Engineer: The target is KhpA, a bacterial RNA-binding protein, with this sequence: MAFKDLVEYLVTSLADHPREVVLTEREEDDTVILELKISTEDLGRIIGKNGNTINAIRTVIQTAASSTKKKVKLDVLS

The starting binder is a nanobody: QLQLVESGGGLVQAGGSLRLSCTASGSTGTMGWFRQGPGKEREFVASIDVDGFITYYVDSVKGRFTISRDNAKNTLYLQMNSLKSEDTAVYYCAAALNYNILEAEHWGKGTRVTVSS

Computed backbone of the complex, before any changes:
């Protein structure tokens, strides 16, 4: 999905360890699962103060996925 | 104040499974699990936002642990499969008022998990 590449770019730009950033997708039933792998040292940065950064990423994903008719989830691995 | 009570810990052989539960005394935002092994600092394990859209896992538990929640029961779960000796720890339930579980202000007292070889 095109927004997958955008999310990967955003996370890579925010990370202190960008080479450890990997975003892949898989499908289970009617759900698309975005799997975001990051360095443990980047978890707080990706979440952001008060969670503002991850909430912005959530909004991008939810808005972009609204036309797909499938449920979308995000698994963050660190 | 919000109270969190964990249960489901115990002794299990390596390769086995356990399911942890954490019941909250009221509605919560982001919830998660941390653990503290012998001689180690407490570490993040997993968290889930209020509607289940985003889940987080430390890489060492990928594919083996599943976090979930039932908001009607104010209960958080951790299904732990394919347990290894390094999973031995006291597991703590945590809740945050915002989207940042790393800033959690509410903690349970923990439930002990021992994985024997």

Where does it sit?

Analyst: It covers a helical surface of KhpA and the neighboring strand edge. Binder residues 53 to 57 form backbone hydrogen bonds with target Leu74, Val76 and Ser78, while binder Asp49 and Asp51 form salt bridges with target Arg58. The binder loop spanning Asn98 to Leu102 lies around target Ile47 and Asn50. Numbering runs sequentially along each chain, without an antibody scheme. All structures and binding effects here are predicted rather than measured.

Engineer: The first variant changes binder aspartate 51 to asparagine and tyrosine 99 to serine. Asp51 pairs with target Arg58, and Tyr99 rests against target Gly51 and Asn55. What happens?

Analyst: Predicted affinity falls, so the starting design stays. The variant has no reliable pose. Losing either the charge or the aromatic surface could be responsible, but their effects cannot be separated here.

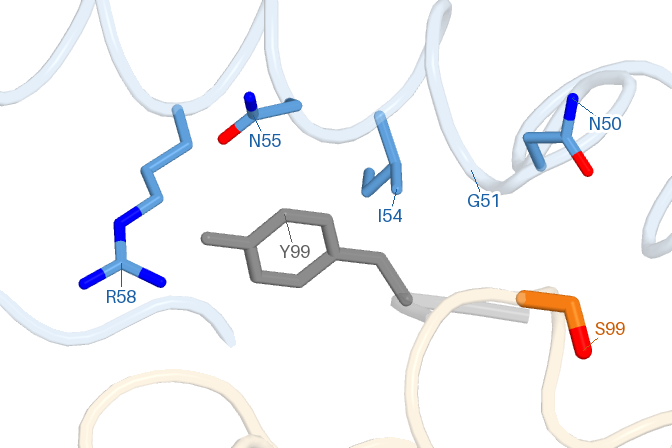
Tyrosine 99 to serine, overlaid on the earlier pose, with the old side chain gray, the new one orange, and target Asn50, Gly51, Ile54, Asn55 and Arg58 blue. Each close-up shows one of several predicted models, with close polar atoms joined by dashes; the text counts only contacts that most of the models share.

Engineer: What about binder glycine 52 to lysine? The glycine only grazes target Lys73.

Analyst: This is predicted to impair binding and is dropped. The nanobody's placement becomes uncertain, and so faint an original contact does little to explain why.

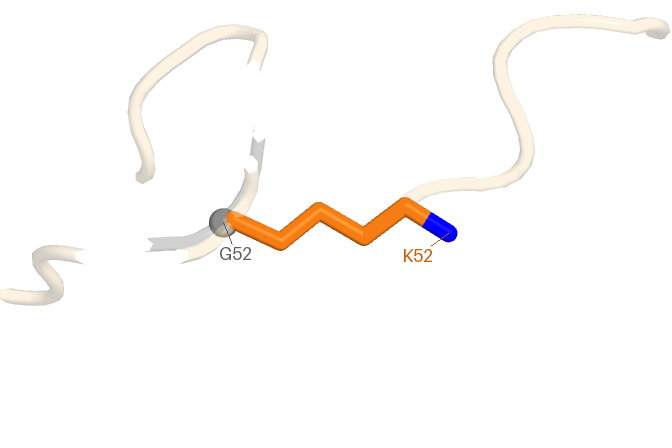
Glycine 52 to lysine on the earlier pose, with no target residue near enough to draw.

Engineer: Suppose binder tyrosine 56 goes to valine and asparagine 100 to leucine. Tyr56 contacts target Leu43, Ile47 and Val76. Asn100 touches target Ile47 and Asn50 and hydrogen-bonds to the Gly48 backbone.

Analyst: The pair lowers predicted affinity and is not kept. No dependable pose emerges. Valine may be too short to cover the hydrophobic patch, and leucine's side chain cannot hydrogen-bond, so either could contribute.

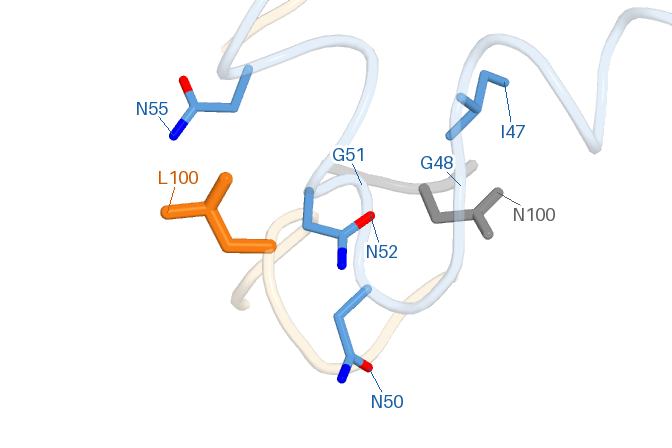
Asparagine 100 to leucine on the earlier pose, near target Ile47, Gly48 and Asn50.

Engineer: How does binder phenylalanine 53 to isoleucine fare? The ring lies against target Arg58, Ile61, Gln62 and Val72, and its backbone bonds to Leu74.

Analyst: Predicted affinity falls, leaving the start in place. Without a trustworthy pose, I can only infer that a shorter side chain, branched near the backbone, fits this surface poorly.

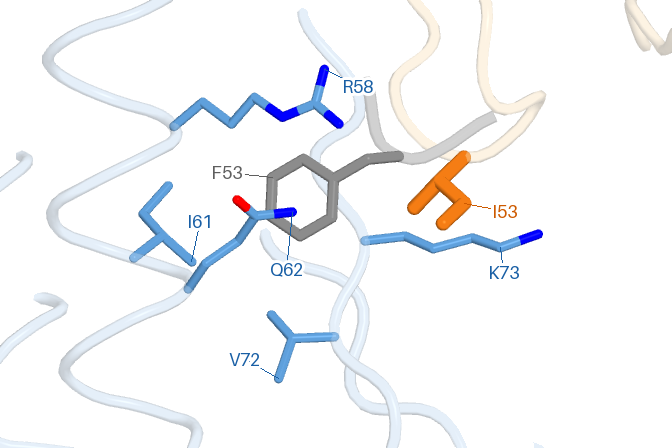
Phenylalanine 53 to isoleucine on the earlier pose, among target Arg58, Ile61, Gln62 and Val72.

Engineer: And binder aspartate 51 to leucine, at the salt bridge to target Arg58?

Analyst: It is predicted to impair binding, so aspartate stays. The bound arrangement is unresolved, but leucine is roughly similar in shape and uncharged, which suggests that pairing with the arginine matters.

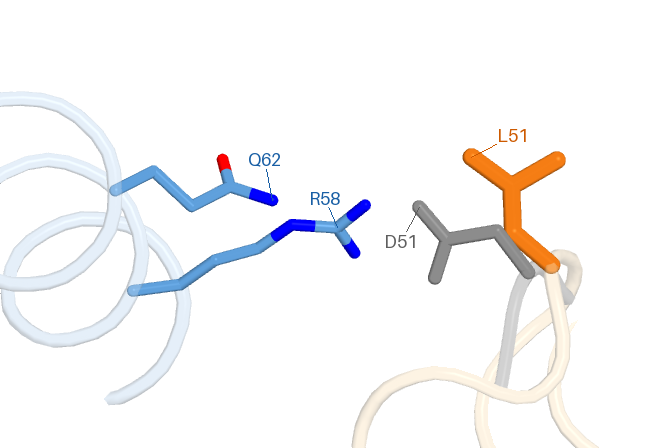
Aspartate 51 to leucine on the earlier pose, beside target Arg58 and Gln62.

Engineer: What if binder phenylalanine 53, against target Arg58, Ile61, Gln62 and Val72, goes to methionine?

Analyst: Predicted affinity rises, making this the best design so far. Met53 loses target Val72 but retains Arg58, Ile61, Gln62 and the backbone bond to Leu74. Its flexible, unbranched chain may settle into this surface better than a rigid ring or branched isoleucine.

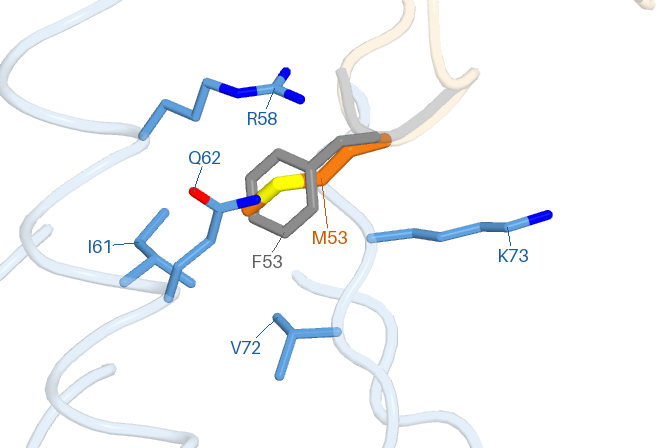
Phenylalanine 53 to methionine, with target Arg58, Ile61, Gln62 and Val72.

Engineer: With Met53 carried forward, what does binder glycine 52 to lysine do? That glycine still just brushes target Lys73.

Analyst: Predicted affinity falls sharply, and the mutation is discarded. There is no convincing pose. The loop may need glycine's backbone freedom in this sequence context, though the contacts cannot establish that.

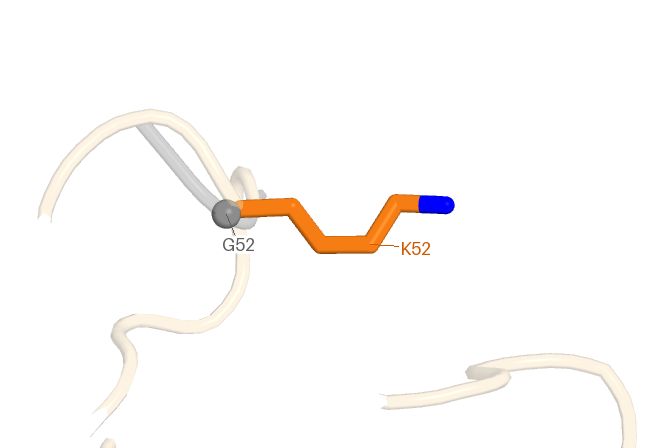
Glycine 52 to lysine overlaid on the earlier pose, with no target residue in drawing range.

Engineer: Binder Asn98 leans on target Asn50. How about asparagine 98 to serine?

Analyst: That is predicted to impair binding greatly, so Asn98 remains. The placement is doubtful, but serine may be too short to maintain the contact.

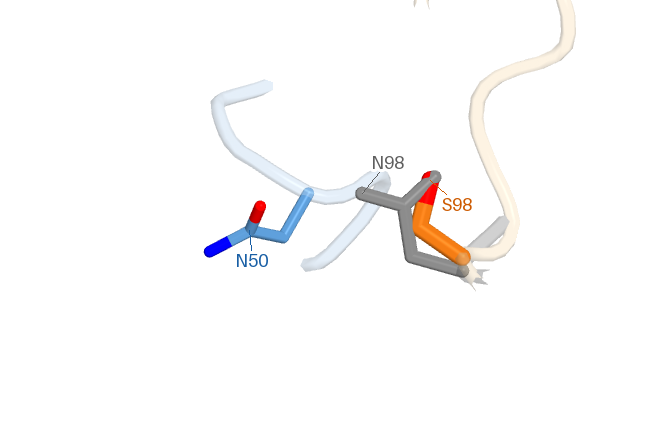
Asparagine 98 to serine, beside target Asn50.

Engineer: Another variant takes binder glycine 29 to isoleucine. The glycine has no consistent contact with KhpA.

Analyst: Predicted affinity rises substantially, and Ile29 joins Met53 in the best design so far. The isoleucine makes no lasting target contact either, but binder Tyr99 now also reaches target Arg58. The benefit is probably indirect, perhaps from stiffening or repacking the binding loops.

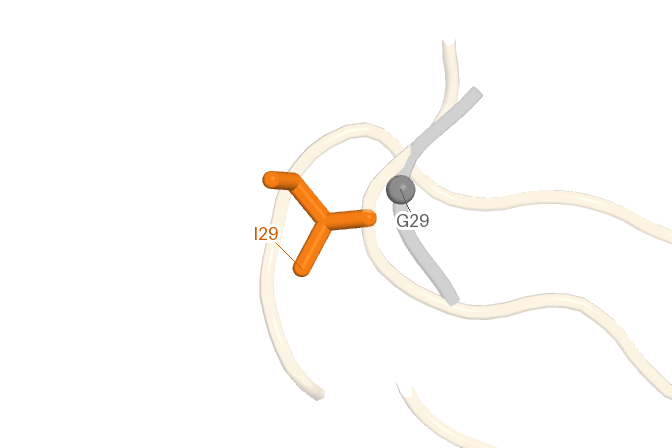
Glycine 29 to isoleucine, with no target residue close enough to show.

Engineer: Binder Tyr99 now touches target Gly51, Asn55 and Arg58. What follows from tyrosine 99 to methionine?

Analyst: A large fall in predicted affinity, so tyrosine is retained. The complex cannot be placed with confidence. A flexible chain may be a poor substitute for a broad, flat ring against this helix, consistent with the earlier variant containing Ser99.

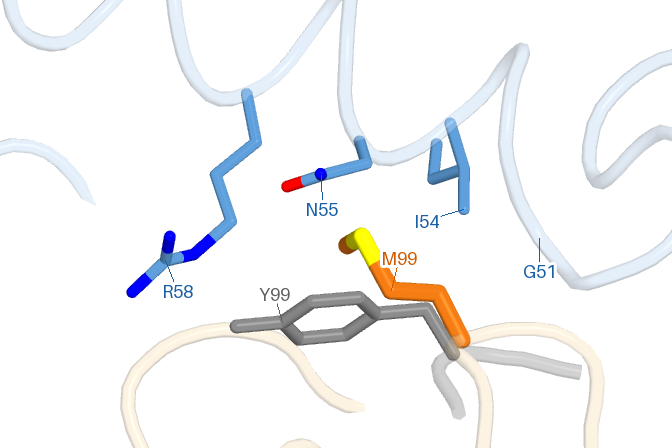
Tyrosine 99 to methionine on the earlier pose, with target Gly51, Ile54, Asn55 and Arg58.

Engineer: What about binder asparagine 98 to glycine, where the asparagine meets target Asn50?

Analyst: This is predicted to impair binding severely and is set aside. Gly98 has no stable target contact. Binder Tyr57 gains contact with target Leu77, but binder Phe44, Asp59 and Tyr99 lose their packing against target Leu43, Leu77 and Arg58, respectively. Such scattered changes suggest that Asn98 helps seat the whole nanobody.

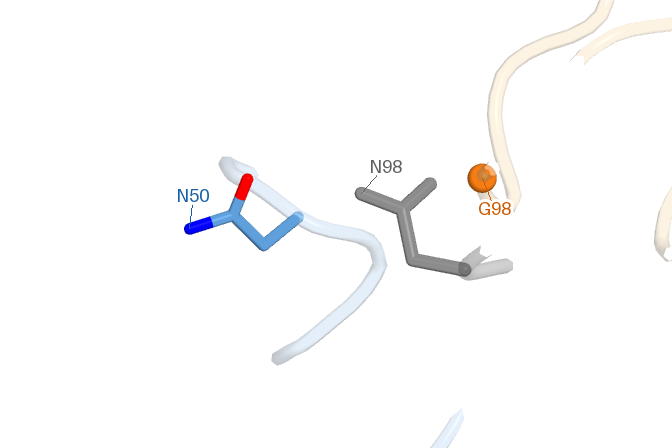
Asparagine 98 to glycine, near target Asn50.

Engineer: Take binder threonine 30 to serine together with glycine 52 to lysine. Thr30 has no persistent target contact, and Gly52 skims target Lys73.

Analyst: Together they are predicted to improve binding, and both enter the best design so far. Ser30 stays off the interface and Lys52 only skims target Lys73, so contacts do not explain the gain. Lysine's earlier losses came without Ile29 or Ser30. Either might help accommodate it, but neither new mutation can be credited alone.

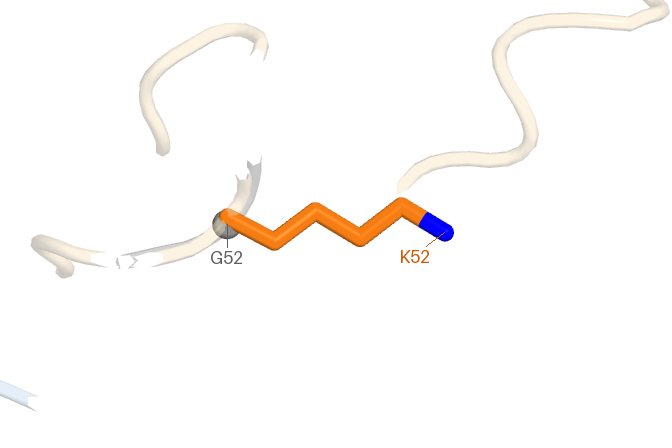
Glycine 52 to lysine, with no target residue near enough to appear.

Engineer: From there, how does binder lysine 52 to arginine do, given the lysine's marginal contact with target Lys73?

Analyst: Predicted affinity falls steeply, so Lys52 stays. No reliable pose is available. Positive charge alone seems insufficient, and arginine's bulkier tip might sit badly near target Arg58.

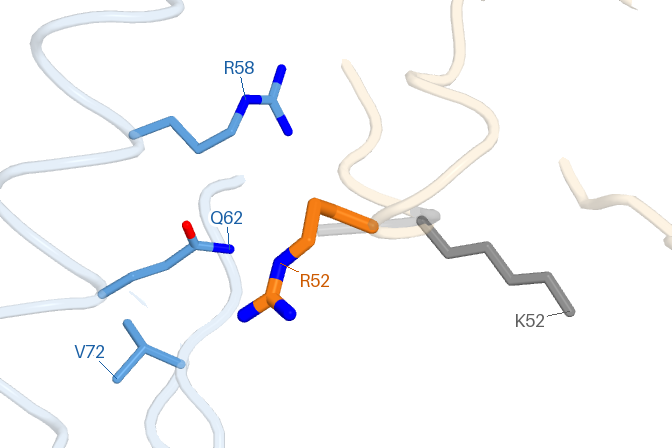
Lysine 52 to arginine on the earlier pose, with target Arg58, Gln62 and Val72.

Engineer: And binder glutamate 105 to aspartate? Glu105 makes no regular contact with the target.

Analyst: Predicted affinity is essentially unchanged, and the mutation is not adopted. Asp105 also stays clear of KhpA, although binder Asp59 loses its backbone bond to target Ser78. Shortening an acid away from the interface plausibly matters little.

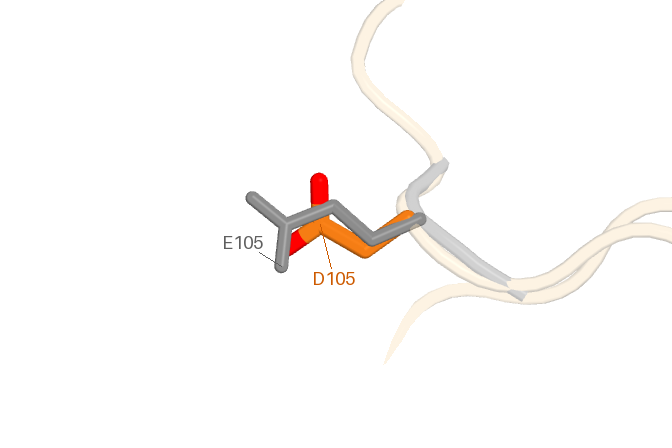
Glutamate 105 to aspartate, with no target residue within drawing distance.

Engineer: Consider binder aspartate 51 to tryptophan with glutamate 103 to threonine. Asp51 bridges to target Arg58, while Glu103 scarcely reaches target Asn50.

Analyst: The combination is predicted to impair binding markedly and is rejected. Its pose is uncertain. Trading the acid for a bulky ring is a plausible cause, given the other Asp51 replacements, but Thr103 may contribute.

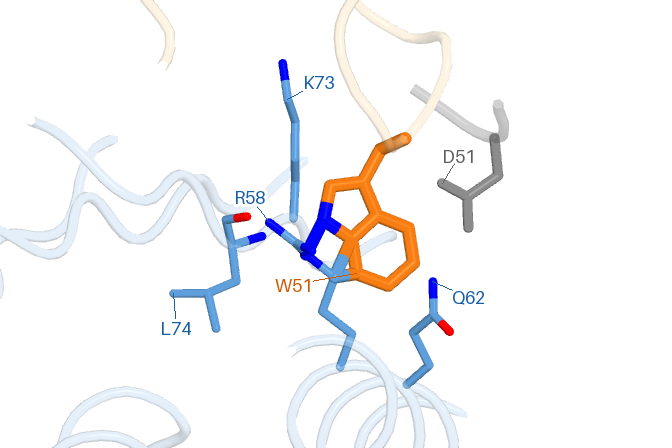
Aspartate 51 to tryptophan, with target Arg58, Gln62, Lys73 and Leu74.

Engineer: What does binder asparagine 98 to leucine do at the contact with target Asn50?

Analyst: Predicted affinity falls a long way, and asparagine is kept. No clear pose emerges. Leucine is close in size, so alongside serine and glycine, this suggests that the position needs both asparagine's reach and its polar amide.

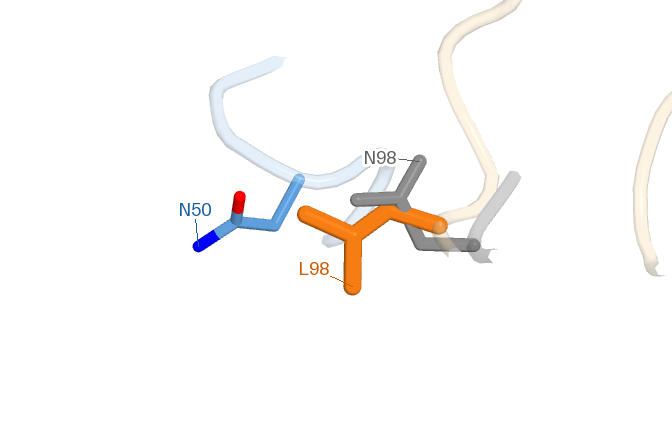
Asparagine 98 to leucine on the earlier pose, beside target Asn50.

Engineer: How about binder tyrosine 99 to phenylalanine with asparagine 100 to histidine? Tyr99 covers target Gly51, Asn55 and Arg58. Asn100 meets target Ile47 and Asn50 and bonds to the Gly48 backbone.

Analyst: These are predicted to impair binding strongly, and neither is carried forward. The binding geometry is unsettled. Phenylalanine lacks the hydroxyl, and histidine may not reproduce the amide's hydrogen bond, but neither effect is isolated.

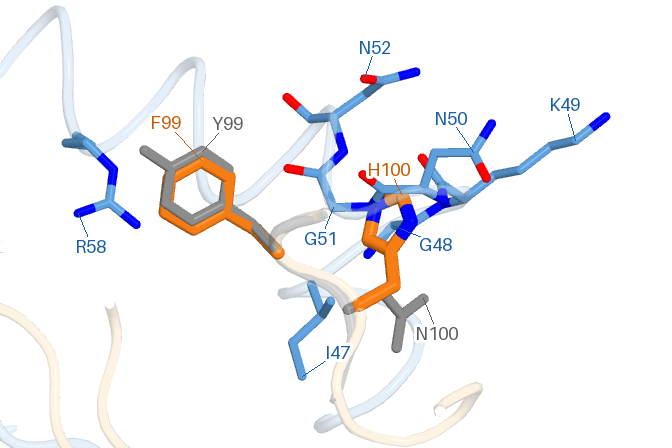
Tyrosine 99 to phenylalanine and asparagine 100 to histidine on the earlier pose, near target Ile47, Gly48, Asn50, Gly51 and Arg58.

Engineer: Which design is best overall?

Analyst: The one combining glycine 29 to isoleucine, threonine 30 to serine, glycine 52 to lysine and phenylalanine 53 to methionine. Its predicted affinity is far above the start's, and its interface is modelled confidently.

Its sequence is: QLQLVESGGGLVQAGGSLRLSCTASGSTISMGWFRQGPGKEREFVASIDVDKMITYYVDSVKGRFTISRDNAKNTLYLQMNSLKSEDTAVYYCAAALNYNILEAEHWGKGTRVTVSS

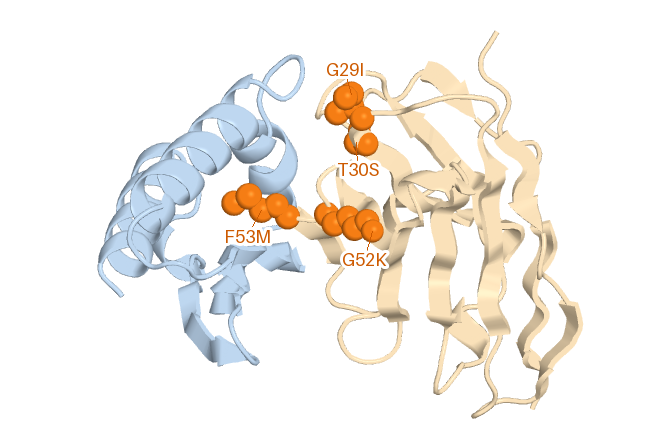
The final complex, with KhpA pale blue, the nanobody pale orange and the mutated side chains as orange spheres.

Engineer: What does this target want from a binder?

Analyst: The predictions favor a binder strand that pairs with the backbone of target Leu74, Val76 and Ser78, with binder Phe44, Tyr56 and Leu102 covering the hydrophobic patch around target Leu43 and Ile47. At target Arg58, they favor acidic partners, supplied by binder Asp49 and Asp51, though only Asp51 is varied here. Nearby, at binder position 53, flexible methionine is preferred to phenylalanine or isoleucine.

Around target Gly48 to Asn55, they favor binder Asn98, Tyr99 and Asn100, an aromatic ring flanked by amides. The evidence for Asn100, as for Tyr56, comes only from paired mutations. Away from the interface, binder Ile29 is strongly favored, while Lys52 appears in an improved design only alongside Ile29 and Ser30. The changes to avoid in the binder, on these predictions, are removing the charge at 51, placing arginine at 52, and replacing residues 98 to 100.